User: The target is a PemK/MazF family toxin of a type II toxin-antitoxin system, from unclassified Candidatus Riflebacteria.

Target sequence: MTRIKRGSVVLVEVVFSSGFGAKLRPALVISTSEYNKNRGEVIVSGITSNTKQLHDGDTVISEWEKAGLKVPSLATAILQTVKKDRIQKCLGQIDELDFARIEKNISAVIGFSIADKK

Starting nanobody, numbered sequentially: EVQLVESGGGLVQPGGSLRLSCAASDYLSNFAWTGWYRQAPGKGREFVAAIFSSGRTGYADSVKGRFTISRDNSKNTVYLQMNSLRAEDTAVYYCAAVLVSRVPKIYWGQGTQVTVSS

This is the structural model for those sequences.
């Protein structure tokens, strides 16, 4: 877990709503290095391979293979704060251009005004 | 609008080969990647192979070493060479392409049937 940072693509253990069983789901770490360093949690955006149904805030991950994903995937605006011990594996890092698009799309859904300074 | 038209499907014996083609109505360079999915009766659509604008390729584990994706940019056409075909490869094969945009856009072809039967 020593490589978890903003932009890391990770597998997170998610407990089913029934309370029985758990599933590993890919997710994107969006919290800052400072937040991640000083807390027992990180903030993640869910990743799905369900490319047939697109929702507001979804971003197609163009460079999914380089990010460590095995199939074409979407980053969603479904955000969660998760404990670090629920992160089972780091798959890779999101491409910089993909991340910029993801940030913009998430910001729009949650209503933030983000300056285009980059 | 982007249109994708598949061809080359058919009936083939186990161990045989087929080559699928996907003609795009736009330049291949306008897509982050172009590729193939397949869907067997009663099953979900599954990823098969992709070729990125860079020329890098990605394959599902079930087809690695047997299928090869390639392209001809001058003809806006992507190919899937399928060798050593097996009964479990029987499916409708769909061409897919992804435009990089603020709104996720995945384009699908109509599909071409591949049947592997003795």
């Amino acid at each position: 877990m020593t490589r978890i940072k903003r932009g890391s693509v990770v597998l997170v253990e998610v407990v089913f709503s029934s309370g029985f069983g758990a599933k590993l789901r890919p997710a994107l770490v969006i919290s800052t290095s400072e937040y991640n360093k000083n807390r027992g949690e990180v903030i993640v955006s869910g990743i799905t391979s369900n490319t047939k149904q697109l929702h507001d805030g979804d971003t197609v991950i163009s460079e999914w293979e380089k990010a460590g994903l095995k199939v074409p995937s979407l980053a969603t605006a479904i955000l969660q704060t998760v404990k670090k011990d629920r992160i089972q594996k780091c798959l890779g890092q999101i491409d910089e251009l993909d991340f910029a698009r993801i940030e913009k799309n998430i910001s729009a859904v949650i209503g933030f005004s983000i300056a285009d300074k980059k | 609008e982007v249109q994708l038209v598949e061809s080359g499907g058919g009936l083939v014996q186990p161990g045989g080969s087929l080559r699928l083609s996907c003609a795009a109505s736009d330049y291949l360079s306008n897509f982050a990647w172009t590729g193939w999915y397949r869907q067997a009766p009663g099953k979900g659509r599954e990823f098969v192979a992709a070729i990125f604008s860079s020329g890098r390729t990605g394959y599902a584990d079930s087809v690695k070493g047997r299928f090869t994706i390639s392209r001809d940019n001058s003809k806006n056409t992507v190919y899937l060479q399928m060798n050593s075909l097996r009964a479990e490869d029987t499916a409708v094969y769909y061409c897919a392409a992804v435009l990089v945009s603020r709104v996720p856009k995945i384009y699908w072809g109509q599909g071409t049937q591949v049947t592997v039967s003795s």

Expert: All structures and binding effects here are predictions from computer-modelled interfaces, not measurements.

User: What does A50W/R56K/I106N do to the nanobody?

Expert: It is predicted to diminish binding sharply, and the mutant has no reliable placement on the target. In the starting design, A50 in CDR2 rests against target W64, R56 forms salt bridges with target E63 and E65, and I106 in CDR3 contacts target T51 and V60. Tryptophan may crowd W64 and asparagine gives up hydrophobic surface, but their effects cannot be separated.

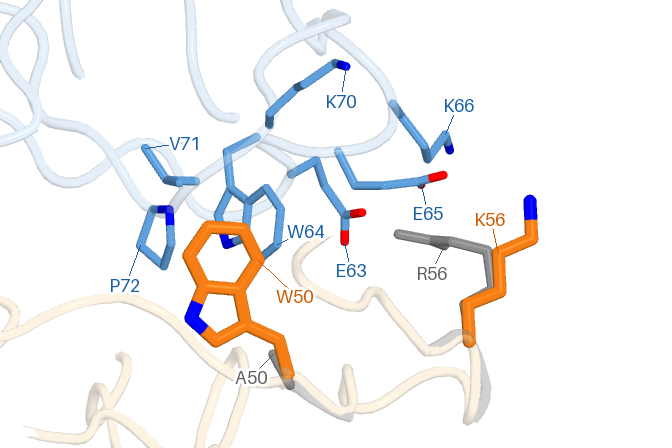
R56K and A50W are overlaid on the earlier pose near target E63, W64 and E65, with old side chains gray, new ones orange and target residues blue. These views use one predicted model apiece and draw its polar contacts as dashes; a bond that most other predictions lack is treated as absent in the text.

User: What about G58A/P104N?

Expert: A large boost in binding is predicted, making this the running best. In CDR2, G58 has no steady contact, whereas alanine's methyl group reaches target W64. In CDR3, P104 lies against target T59 and V60, while N104 only grazes L54 and V60. Nearby, binder V103 gains a backbone hydrogen bond with target V60, and binder V100 and V103 engage target R101. Removing proline may let the loop settle differently, though either substitution could drive the gain.

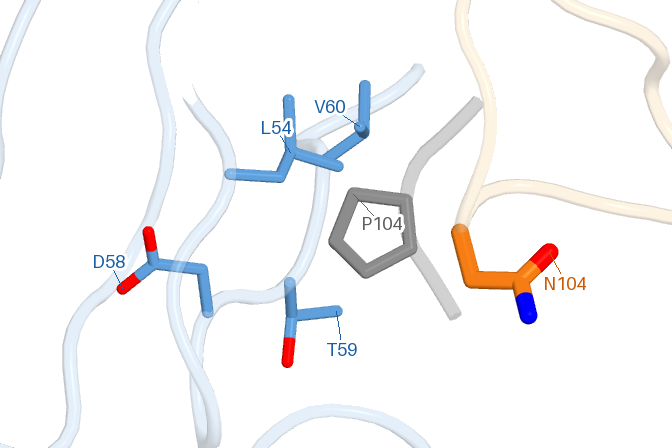
P104N is shown with target L54, D58, T59 and V60.

User: With those carried forward, how does A32I/R56K fare?

Expert: Predicted binding is greatly diminished. A32 in CDR1 only brushes target S62, so branched isoleucine may not fit, and lysine may not span target E63 and E65 as arginine does. Without a dependable model of the complex, both ideas remain guesses.

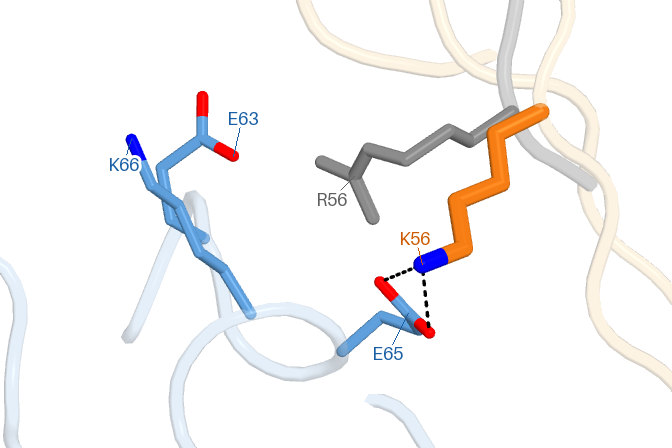
R56K appears beside target E63, E65 and K66.

User: And R56Y/A58P?

Expert: This pair is expected to diminish binding severely, and no trustworthy pose emerges. Tyrosine lacks the charge that pairs R56 with the target's glutamates. Proline could distort the strand that holds A58 against target W64.

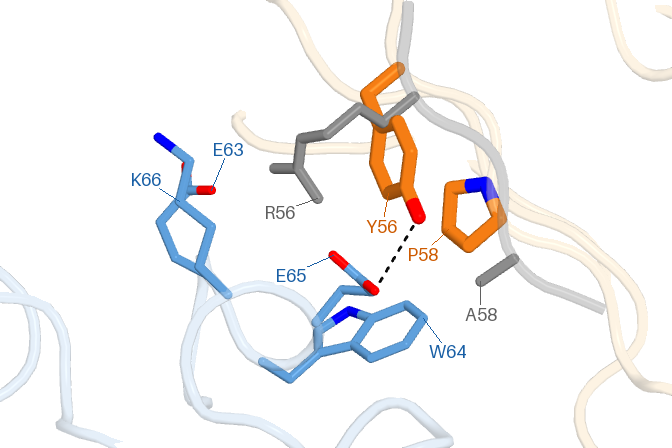
R56Y and A58P are drawn with target E63, W64 and E65.

User: What happens with R56K/V103P/K105R?

Expert: The mutant is predicted to diminish binding. K56 keeps the salt bridge to target E65 but loses arginine's contacts with E63 and K66. P103 retains valine's backbone hydrogen bond to target V60 and its contact with R101, while R105, like the lysine before it, only skims the target. Position 56 changes most visibly, but is not isolated as the cause.

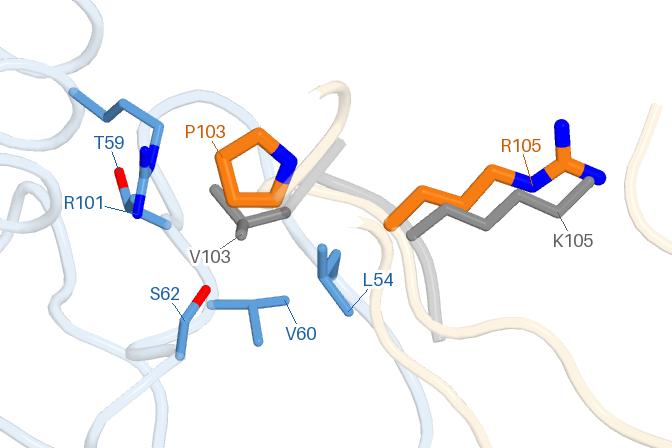
V103P and K105R are shown near target L54, V60 and R101.

User: How about S53R/L99H/V103P?

Expert: It is predicted to boost binding greatly and becomes the running best. Neither position 53 in CDR2 nor 99 in CDR3 steadily touches the target, before or after. P103 stays against target R101 but loses valine's backbone bond to V60, while binder N104 now hydrogen-bonds to the backbone of target D58 and V60. Binder R56 keeps only E65, shedding its E63 salt bridge and its proximity to the like-charged K66.

Proline may stiffen CDR3 in a shape that suits N104. However, V103P also appears in the previous mutant, so it cannot take the credit alone.

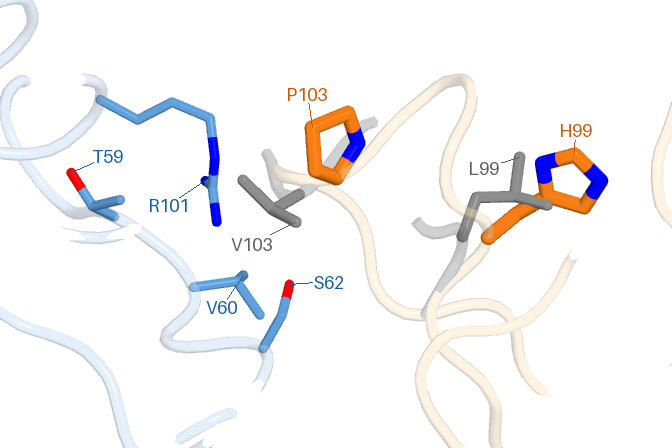
V103P and L99H are displayed with target T59, V60, S62 and R101.

User: Building on those substitutions, what does F52A/N104L do?

Expert: Binding is predicted to diminish steeply, with no credible pose. Alanine removes the CDR2 ring that lies against target W64 and E65. Leucine is similar in size to asparagine, but its side chain cannot hydrogen-bond to the backbone of target D58 and V60.

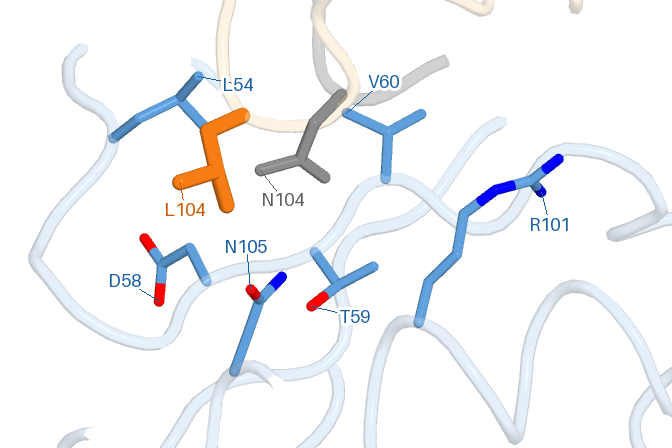
N104L is pictured with target D58, T59 and V60.

User: What is the prediction for W33M/F52L?

Expert: Greatly diminished binding, and the complex cannot be modelled reliably. W33 in CDR1 contacts target W64 and P72, and F52 also meets W64. Both replacements are hydrophobic but flexible and non-aromatic, which suggests this patch needs the shape of flat rings as well as their greasiness.

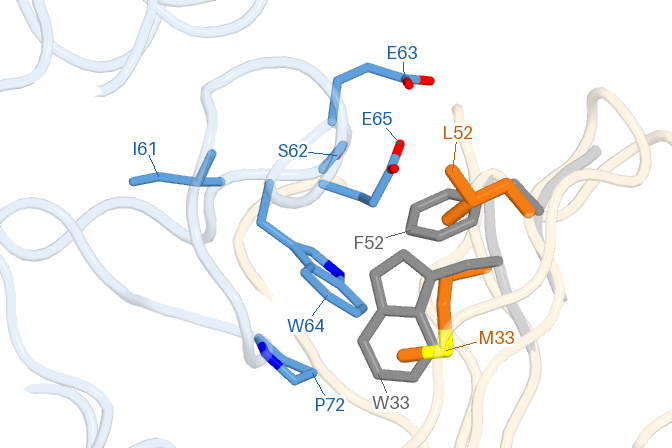
F52L and W33M are overlaid on the earlier pose beside target W64, E65 and P72.

User: And F52S/R56P?

Expert: These are predicted to diminish binding heavily. S52 and P56 merely graze target E65, so the ring contact with W64 and the salt bridge are both gone. Binder V98 gains contact with target V60, but framework Y37 loses target P72 and F47 loses W64, suggesting that the disturbance spreads beyond CDR2.

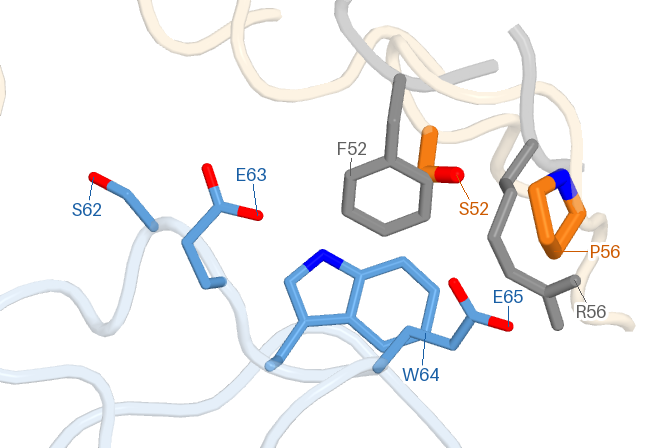
F52S and R56P are shown with target E63, W64 and E65.

User: What comes of P103D/N104Y?

Expert: The prediction is diminished binding. D103 loses proline's contact with target R101, despite carrying a complementary charge. Y104 lies against target S62 and R101 instead of T59, giving up asparagine's hydrogen bonds to the D58 and V60 backbone. Its new contacts, and that of binder V98 with target V60, apparently fall short of compensating.

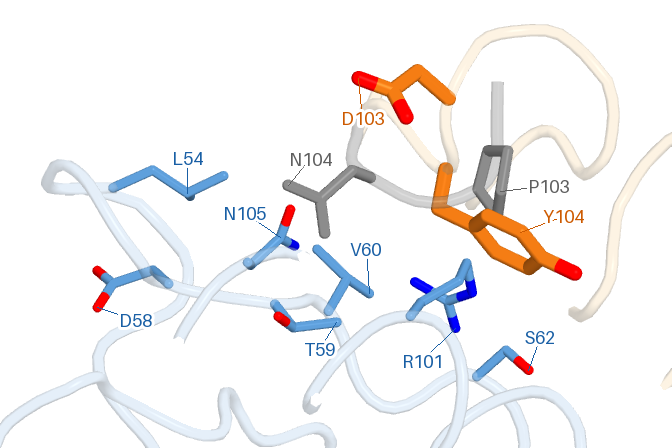
N104Y and P103D appear with target D58, V60, S62 and R101.

User: How does A50F/V98F/N104M compare?

Expert: It is expected to diminish binding drastically and yields no dependable pose. Phenylalanine may be too large where A50 meets target W64, or where V98 in CDR3 brushes target V60 and S62. Methionine also lacks the amide that N104 offers the target backbone.

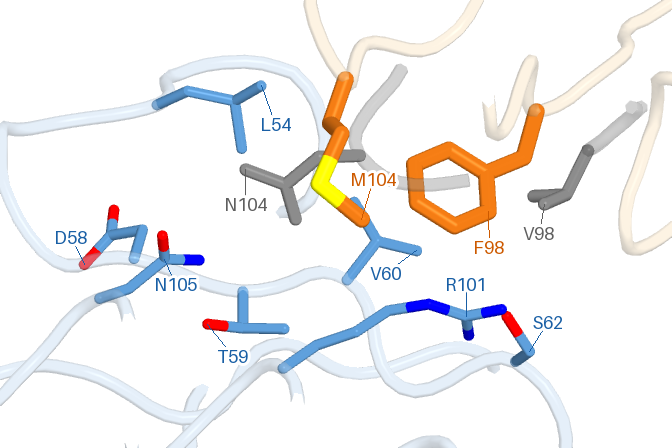
N104M and V98F are drawn near target D58, V60 and S62.

User: What about F52L/R56G?

Expert: Modelled binding is strongly diminished. L52 still reaches target E65 but no longer W64, and G56 has no side chain for a salt bridge with E65. Binder V98 settles against target V60, while Y37 loses target P72. The pattern resembles F52S/R56P, even with a hydrophobic residue kept at 52.

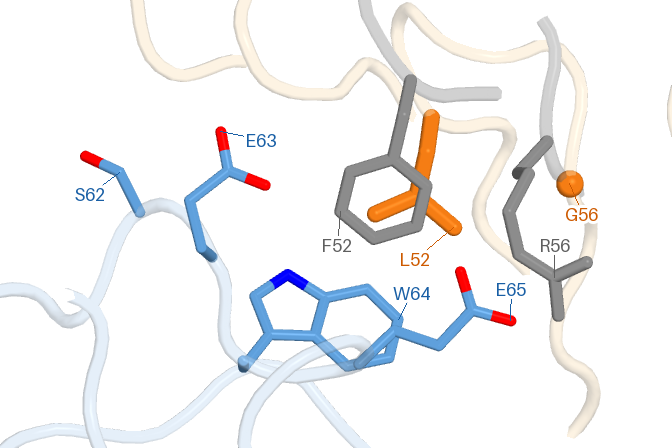
F52L and R56G are pictured beside target W64 and E65.

User: And H99L/P103I/N104S?

Expert: A large loss is predicted, diminishing binding well below the running best. Position 99 still has no steady contact, and I103 loses proline's hold on target R101. Serine is polar but perhaps too short, as it only brushes target V60 and makes neither of asparagine's backbone bonds. Binder W33 and V98 gain contacts with target S62 and V60, respectively, without rescuing the mutant.

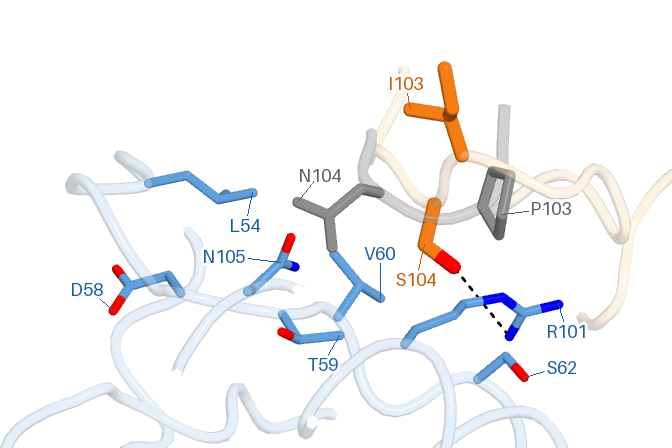
N104S and P103I are shown with target D58, V60 and R101.

User: What does W33F/R56K do?

Expert: It is predicted to diminish binding sharply, leaving the pose uncertain. Both substitutions are conservative, but a smaller ring may not span target W64 and P72, and lysine offers E65 fewer hydrogen-bonding options than arginine. Every R56K mutant so far fares worse, though always with other substitutions present.

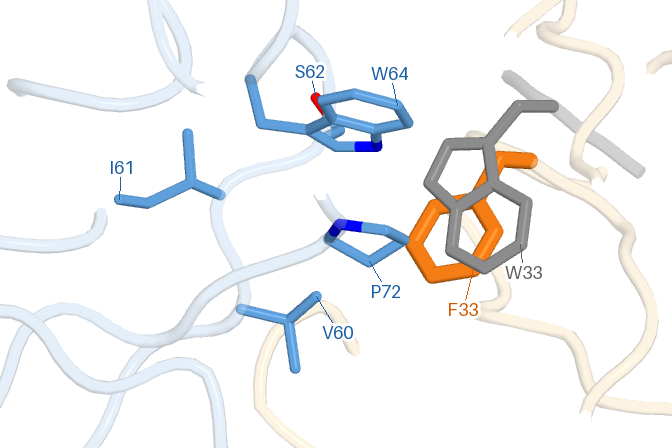
W33F is displayed with target S62, W64 and P72.

User: How does A50L/N104R fare?

Expert: Predicted binding diminishes greatly, and no convincing pose is found. Leucine may crowd target W64, as suspected for tryptophan and phenylalanine at position 50. Arginine may be too long for asparagine's place by target D58 and V60, and could bring positive charge near target R101.

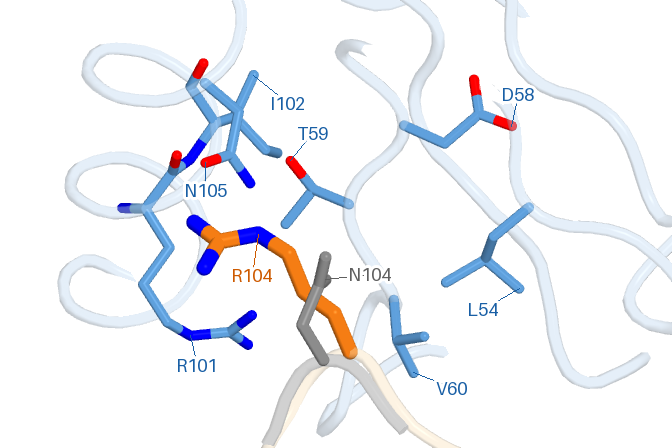
N104R is overlaid on the earlier pose near target D58, V60 and R101.

User: What happens with P103Y/K105Y?

Expert: This mutant is expected to diminish binding, despite gaining contacts. Y103 keeps proline's contact with target R101, adds a hydrogen bond to it, touches S62 and bonds to the V60 backbone. Y105, like lysine, only skims the target, while binder W33 and V98 gain contacts. Yet the unchanged N104 loses its hydrogen bonds to target D58 and V60, which suggests that they matter more and depend on the neighbouring residues.

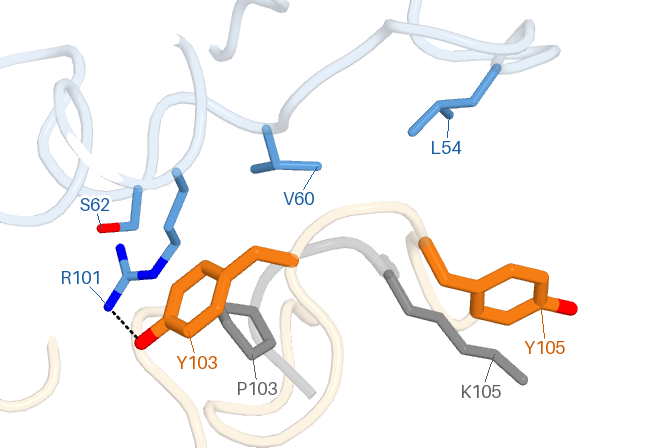
P103Y and K105Y appear with target L54, V60, S62 and R101.

User: And W33M/F52Q?

Expert: Severely diminished binding is predicted, without a reliable pose. As with W33M/F52L, the CDR rings flanking target W64 are removed. Glutamine could in principle hydrogen-bond to target E65, but it is probably a poor substitute for phenylalanine's flat, nonpolar face.

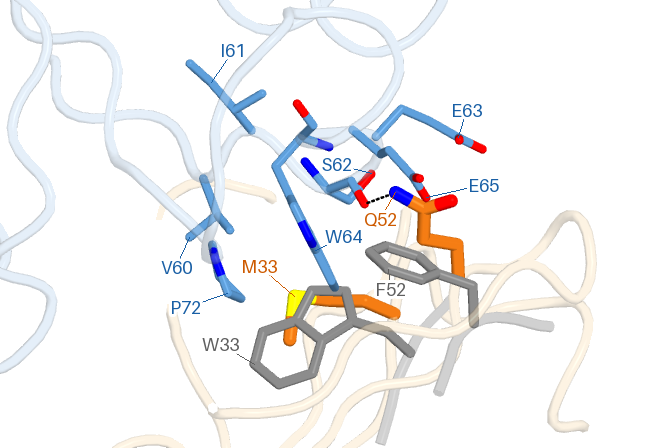
F52Q and W33M are drawn with target W64, E65 and P72.

User: What about F52H/K105S/I106W?

Expert: Together they are predicted to diminish binding greatly. H52 hydrogen-bonds to target E63 but abandons W64 and E65, so a smaller, polar ring does not seem to replace phenylalanine. S105 loses lysine's faint contact with target V60, and W106 keeps V60 but loses isoleucine's contact with T51. Binder V98 again gains V60, to no evident benefit.

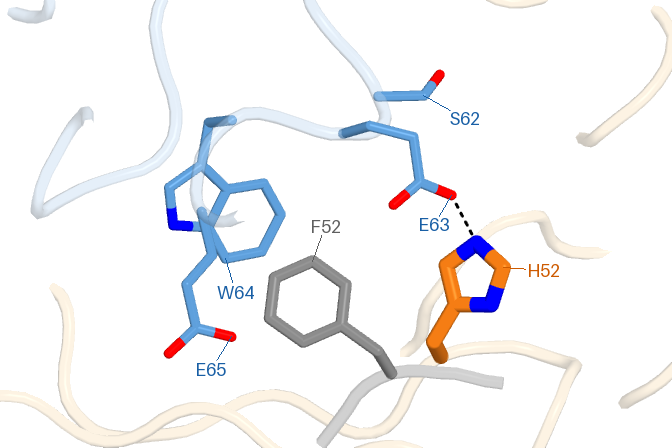
F52H is shown beside target E63, W64 and E65.

User: How does F52L/I106R compare?

Expert: It is expected to diminish binding steeply, and the model finds no reliable placement. Leucine again removes the ring beside target W64, while arginine puts a charge where I106 makes nonpolar contact with target T51 and V60. Either could be responsible.

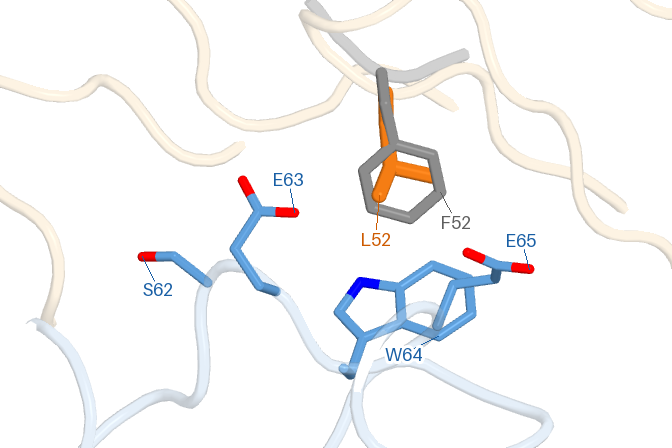
F52L is pictured with target S62, W64 and E65.

User: Which design is best overall, and what does this target want from a binder?

Expert: The best is S53R/G58A/L99H/V103P/P104N, with a confidently modelled interface and a large predicted boost in binding over the start.

Final sequence: EVQLVESGGGLVQPGGSLRLSCAASDYLSNFAWTGWYRQAPGKGREFVAAIFRSGRTAYADSVKGRFTISRDNSKNTVYLQMNSLRAEDTAVYYCAAVHVSRPNKIYWGQGTQVTVSS

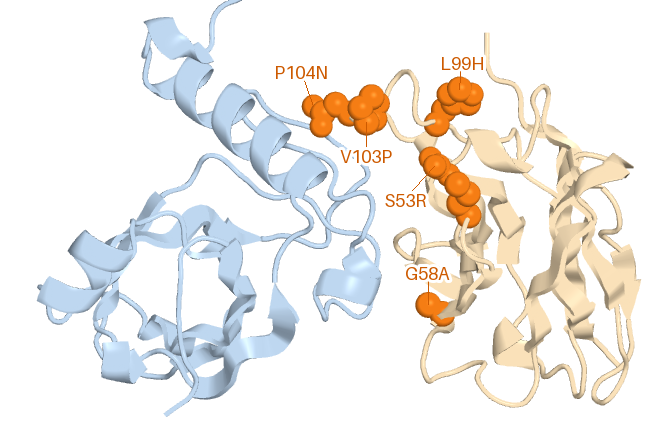
The whole final complex shows the target in pale blue, the binder in pale orange and side chains that differ from the start as orange spheres.

The predictions favor a hydrophobic cradle for target W64 and P72, with aromatic residues at binder positions 33, 37, 47 and 52 and small alanines at 50 and 58. At its edge, binder Y37 hydrogen-bonds to target T51, and R56 pairs with target E65. In CDR3, they favor proline at 103 against target R101, asparagine at 104 bonding to the D58 and V60 backbone, and isoleucine at 106 against T51 and V60. Binder R53 and H99 have no steady contacts, so their contribution is unclear.

The predictions disfavor bulk at 50, smaller or polar replacements for W33 and F52, replacing R56, and trading N104's hydrogen bonds for extra contacts elsewhere. Every mutant combines substitutions, so these preferences are inferences from recurring patterns.